# A nanobody against a TfoX C-terminal domain

The target is a bacterial TfoX C-terminal domain-containing protein, possibly just one domain of it: MKQNRKLIELRNIGKKIAVRLNEVGIFSENELRVIGPAEAHRMIKKKYANEVLPVCYYLYSFEGALKDKHWNEIDENRKRELRNQIS

The starting binder is a 120-residue nanobody, numbered sequentially along its chain: QVQLQESGGGLVQAGGSLRLSCAASGSLGLIFITGWYRQAPGKQRELLASINLFGSTQYADSVKDRFTISRDNAKNTVYLQINSLKPEDTAVYYCNSLVLYSSRRAEEYWGQGTQVTVSS

This is the structural model for those sequences.
């Protein structure tokens, strides 16, 4: 059984991003895992529609957080899959 | 398809209370988050409170001292207790749910709303 971590304990998730995840109802690793990286990105983008949300700080960071990888270490095929999920 | 039905609105004196209900029915996926909103005439719809599938809640600063959101999973119903009502709380109150399906795609659903009118 995996222990549920706080958002700030996850790789790639800093204070600013954690606050934005909180604003869309995501408070821990469990919520992020249930909703997934793509929908988490979309939920934040809907709230911050006038901002550019760089995929490296959101979409890829959420994926990396769930896999304990730095966002830059996600392979290119997976990055492409993730981008397709938010288009 | 999910249907959301609000109820519990009505006319109440200032200082009074109401309990609003948002009942979900239909082909339910995983309800990730349900929120209560309101919209007064001539104003933008505003988020008041939300509750997610793990029971975590959020409140708008303007109402966090007076409103309480809760959930009854057995009835697929989310409640909003609205206390110490003021004339400026007069609005149509809506519920909204984000439902996650097996495809990892989320669908948003809105209720038709319930009128709350607060007399001075």

The site on the target comprises helical residues N22, E23, V24, E31, V34, I35, E39, R42, M43, K46 and K47, and a loop of G25, I26 and F27. It thus offers a hydrophobic patch with both acidic and basic side chains nearby. All structures and binding effects here are computed and would need testing at the bench. Each mutant is built on and compared with the baseline, the best design up to that point.

## The hydrophobic patch and its rim

The first mutant combines F54S and R104G. In CDR2, F54 lies against target N30, E31 and V34, while R104 in CDR3 hydrogen-bonds to the V34 backbone. The mutant is a poorer predicted binder, with no reliable placement on the target. Removing both holds around V34 may be too much for this starting interface.

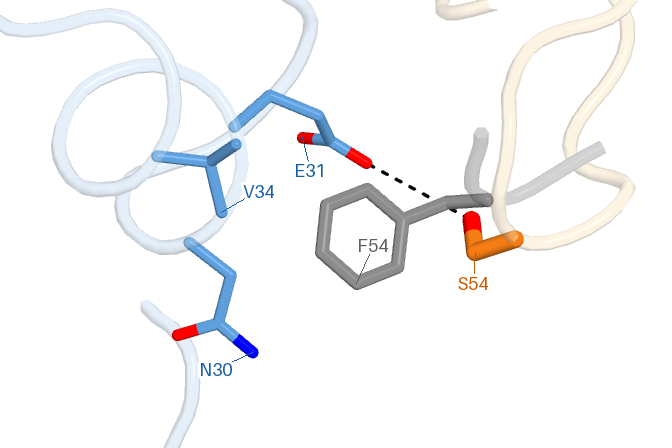
F54S beside target N30, E31 and V34, with the old side chain gray, the new one orange and target residues blue. The close-ups each come from a single predicted structure, whose polar contacts are dashed; the text counts only contacts that most of the models share.

Next come F32L, F54L, L98D and L100S. F32, in CDR1, nestles among target I26, E31, V34, I35 and M43; F54 covers the V34 edge, L98 touches M43, and L100 meets V34 and I35. This design is predicted to bind far worse, and its orientation is uncertain. Smaller or polar side chains plausibly leave the patch poorly covered, though no single substitution can be blamed.

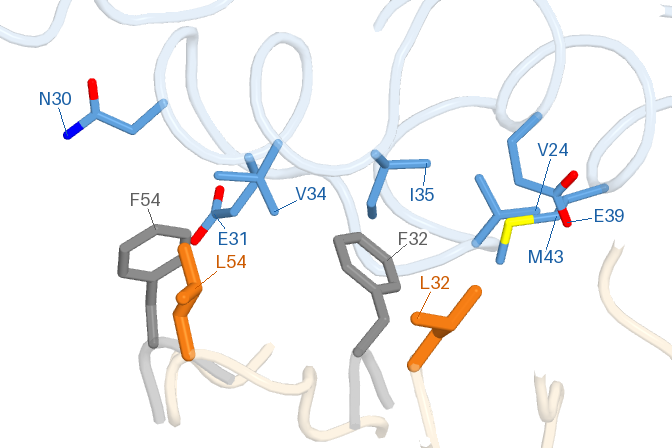
F32L and F54L, with target residues including E31, V34, I35 and M43.

R105L and E108R alter the charges of CDR3, where R105 grazes target E39 and E108 forms a salt bridge with K46. The pair is predicted to be harmful, and no dependable arrangement emerges. An arginine facing K46 could turn attraction into repulsion.

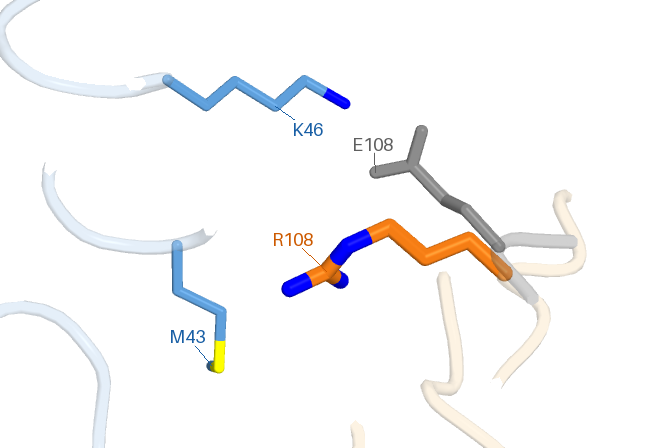
E108R near target M43 and K46.

N52P and S56D both fall in CDR2. N52 hydrogen-bonds to the target's G25 backbone and to E31, and S56 rests on F27. The result is expected to be a much weaker binder, without a trustworthy docking. Proline cannot make asparagine's hydrogen bonds, and aspartate brings negative charge toward E31, so either could be responsible.

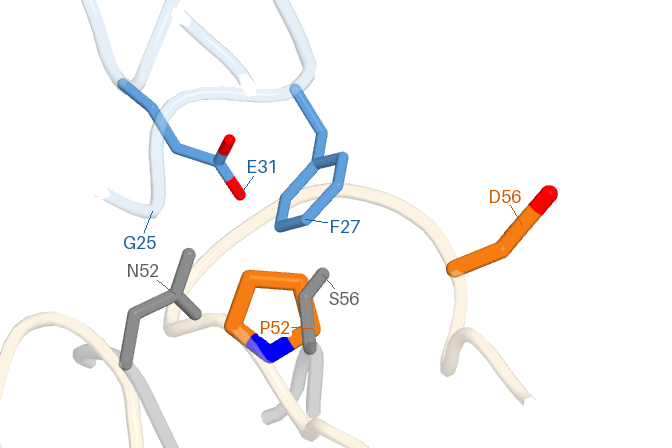
N52P and S56D with target G25, F27 and E31.

F54N, Q58I, R104Y and R105D arrive together. The original residues contact, respectively, the target's N30/E31/V34 edge, F27, the V34 backbone and, faintly, E39. This mutant is predicted to bind worse. The nanobody shifts: I58 meets N22 and F27, Y104 lies on E39 and R42, N54 only brushes E31, and D105 has no steady partner. Binder S50 reaches F27 and N96 hydrogen-bonds to K47, but L98 leaves M43. The new contacts apparently do not repay those lost.

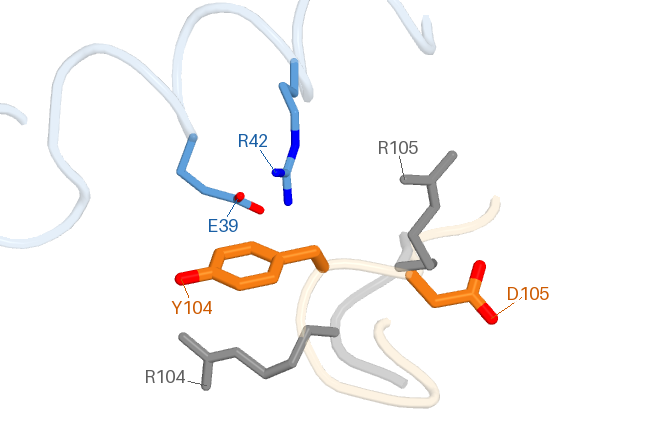
R104Y and R105D near target E39 and R42, with the old binder overlaid on the new pose.

## The center of the site

F32M and N52R replace the ring in the hydrophobic patch and the asparagine that bridges target G25 and E31. They are predicted to destabilize the complex severely, leaving no credible binding mode. Methionine lacks the ring's flat face, and arginine may be too long for asparagine's niche.

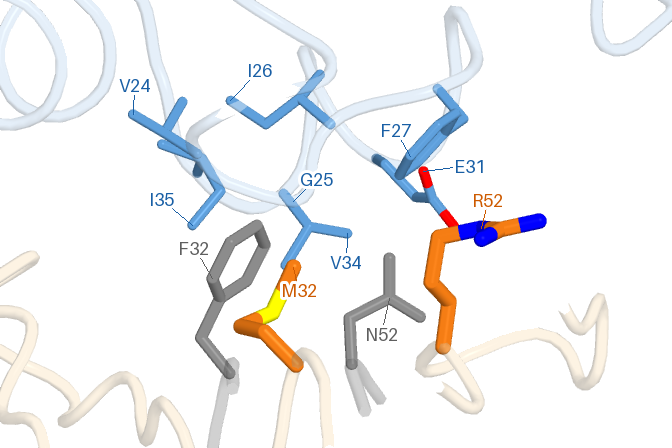
F32M and N52R with the target's V24–F27 stretch, E31, V34 and I35.

With L98E and R104K, the side chains in question are those on target M43 and the V34 backbone. The mutant is a far poorer predicted binder and cannot be placed reliably. Both designs with an acid at 98 fare badly, suggesting that a carboxylate is costly beside M43, although neither tests it alone.

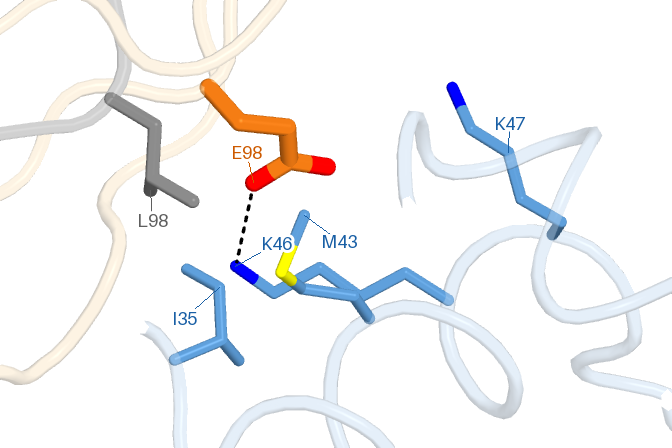
L98E among target I35, M43, K46 and K47.

F32Y adds a hydroxyl to the central ring, and S56Y enlarges the serine on target F27. Together they are predicted to be very harmful, and the binding geometry is unresolved. The hydroxyl may lack a partner in the patch, or the ring at 56 may crowd the loop.

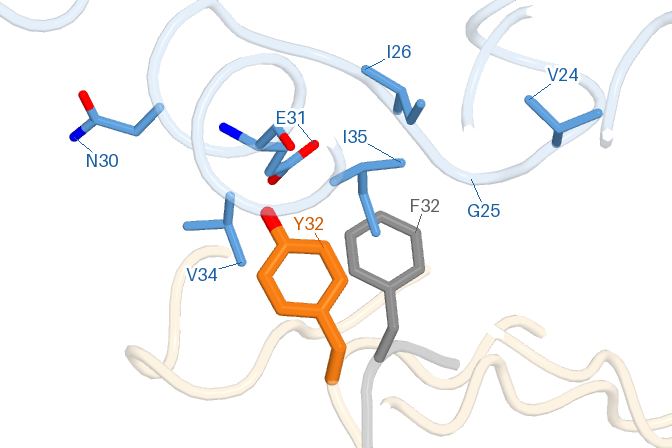
F32Y surrounded by target residues including I26, E31, V34 and I35.

F32L returns with Q58F, which replaces another neighbor of target F27. A much weaker binder is expected, again with no convincing orientation. Every mutant so far that alters F32 has suffered greatly, which hints that leucine, methionine and tyrosine fit this spot poorly, though each came with other substitutions.

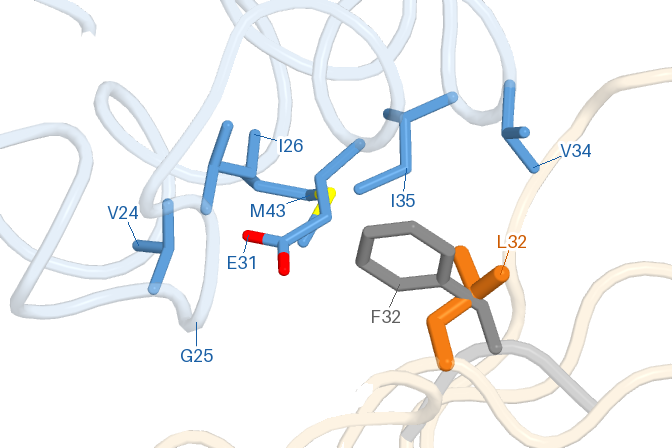
F32L with target residues including I26, V34, I35 and M43.

## The flanks around M43 and V34

L30F, L98Y, R105G and E108I change a faint contact with target V34, the packing on M43, a faint contact with E39 and the K46 salt bridge. The set is predicted to be harmless but no improvement, so the baseline stays. Y98 reaches V24 and K47, I108 lies along K46 and K47, and binder F32 adds V24; F30 and G105 make no lasting contact. Packing against the lysines may compensate for the lost salt bridge.

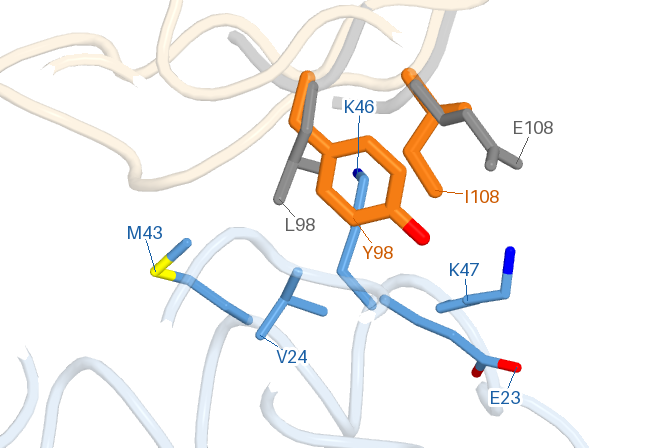
L98Y and E108I near target V24, M43, K46 and K47, with the old binder overlaid on the new pose.

L53K and L98A replace the leucines on target V34 and M43. Predicted binding is essentially unchanged, and neither is kept. Neither new side chain holds a contact, while binder F32 again picks up V24. Both leucines therefore seem dispensable, and the earlier trouble at 98 looks more like a matter of charge than of lost bulk.

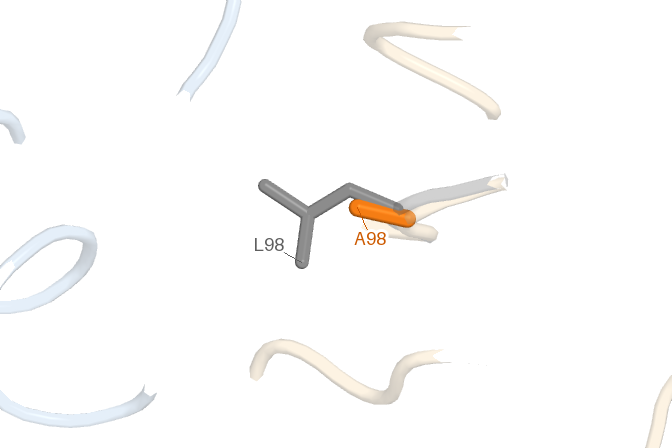
L98A, with the old binder overlaid on the new pose and no target residue near enough to draw.

L53I is paired with R104G, altering the leucine on target V34 and the arginine bonded to its backbone. This mutant is a better predicted binder and becomes the baseline. Neither I53 nor G104 touches the target steadily, so the contacts do not explain the gain. R104G is evidently not a liability in every combination.

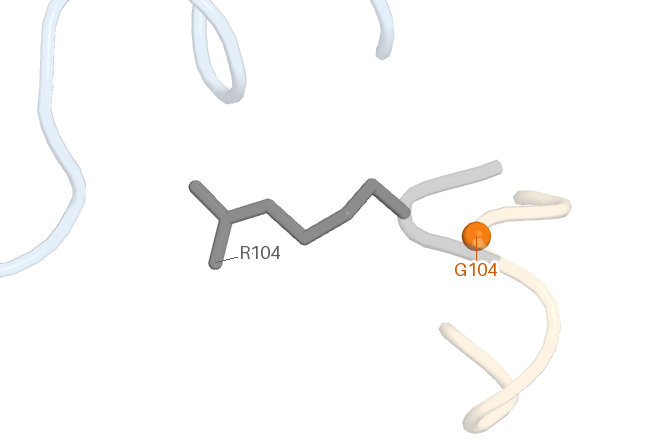
R104G, with the old binder overlaid on the new pose and no target residue within drawing range.

## The E39 helix and the G25 loop

S56T and A106T introduce threonines. In the new baseline, S56 touches target F27 and hydrogen-bonds to E31, while A106 sits against K46. The pair is predicted to stabilize the complex and is carried forward. The binder repositions, and T106 lies against E39, hydrogen-bonding to it through both backbone and side chain. T56 keeps only F27. Binder F32 gains I26, E31 and V34, while I33 loosens from G25 and F27, and N52 loses its packing on G25. The anchor at E39 and the better-seated ring are plausible sources of the gain.

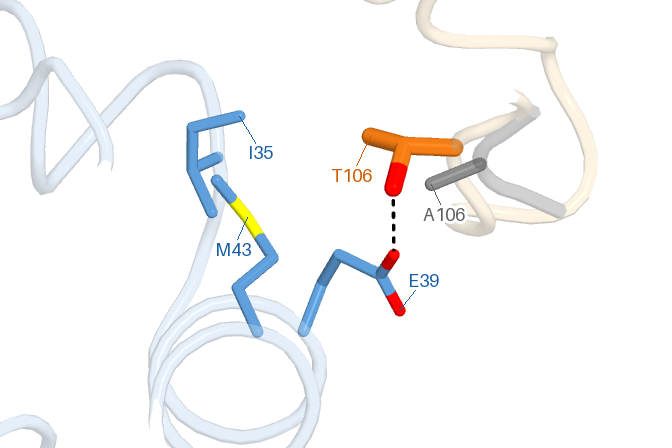
A106T with target I35, E39 and M43, the old binder overlaid on the new pose.

I33L and F54S follow, changing a residue that just skims target G25 and the ring on N30, E31 and V34. The design is expected to be a stronger binder, and both substitutions stay. L33 settles on V24 and G25, S54 hydrogen-bonds to E31, and binder N52 regains its packing on G25, although F32 loses V34. F54S was part of a poorer mutant earlier, so its effect may depend on the accompanying substitution or the repositioned interface.

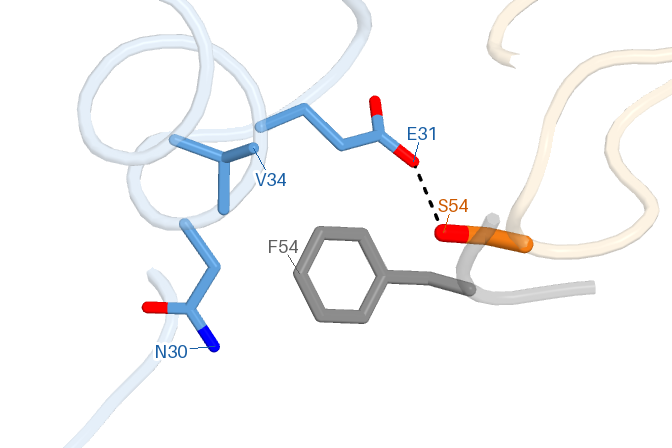
F54S next to target N30, E31 and V34.

F32W, L98V, E107R and E108D are made together. F32 now contacts target G25, I26, E31, I35 and M43, L98 lightly touches V24 and M43, and neither glutamate has a stable partner. The mutant is predicted to bind better and takes over as the baseline. W32 hydrogen-bonds to the target backbone at V24 and G25 while covering G25, E31, V34 and I35. D108 forms a salt bridge with K46, and framework Y37 hydrogen-bonds to K47; V98 only brushes M43, and R107 stays free. Indole offers a broad face and an NH donor, which may explain why it suits a spot where other replacements fared badly, but the credit belongs to the whole set.

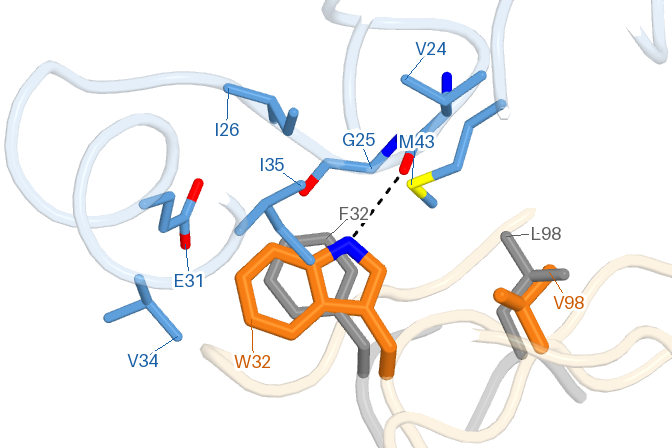
F32W and L98V with target V24, G25, I26, E31, V34, I35 and M43.

L33H and T56F replace the leucine on target V24 and G25 and the threonine on F27. They are predicted to be harmful and are not kept. H33 and F56 touch the same residues as before, so the contacts give no clear reason. Histidine's polarity or the bulk at 56 may matter; the latter would agree with the S56Y mutant.

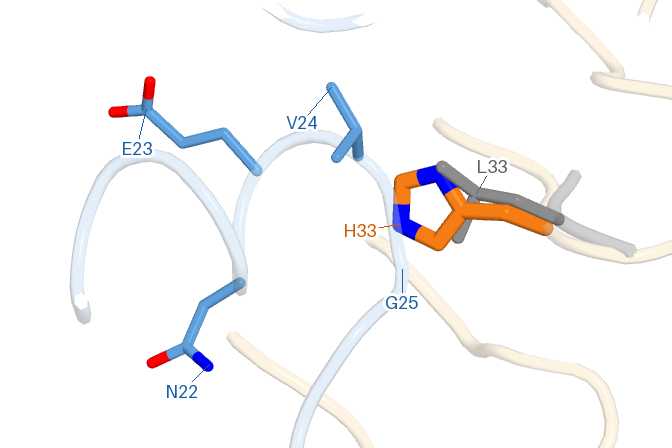
L33H beside target N22, E23, V24 and G25.

## The assembled interface

The best design carries F32W, I33L, L53I, F54S, S56T, L98V, R104G, A106T, E107R and E108D. It is a far better predicted binder than the starting nanobody, and its interface is modelled with confidence.

Its sequence is: QVQLQESGGGLVQAGGSLRLSCAASGSLGLIWLTGWYRQAPGKQRELLASINISGTTQYADSVKDRFTISRDNAKNTVYLQINSLKPEDTAVYYCNSVVLYSSGRTRDYWGQGTQVTVSS

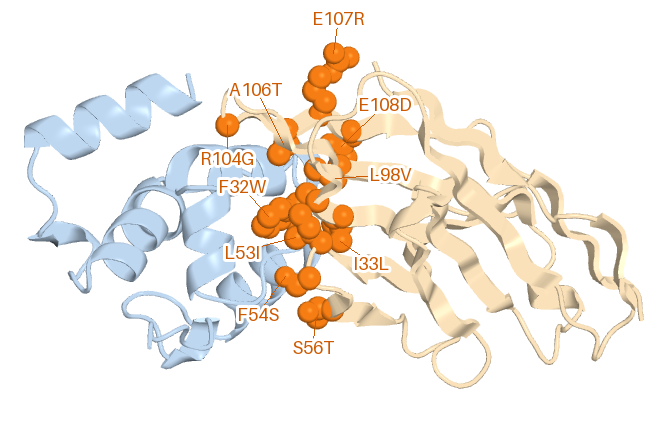
The final complex, with the target pale blue, the binder pale orange and side chains that differ from the start as orange spheres.

## What this target wants

At the center, the predictions favor tryptophan at binder position 32, covering target V34 and I35 and bonding to the V24–G25 backbone, with aliphatic L33 on V24 and G25 and L100 on I35. In CDR2 they favor compact polar residues: N52 bridging G25 and E31, S54 bonding to E31 and T56 resting on F27, with Q58 against N22 and F27.

Along the charged helix, the favored arrangement has T106 hydrogen-bonded to target E39, R105 paired with E39 despite the nearby R42, D108 paired with K46, and Y37 reaching K47. Positions 53, 98 and 104 need little direct contact.

The predictions disfavor leucine, methionine or tyrosine at 32, proline or arginine at 52, aromatics or aspartate at 56, acids at 98 and arginine at 108. Each was seen only alongside other substitutions, so these are inferences about what to avoid.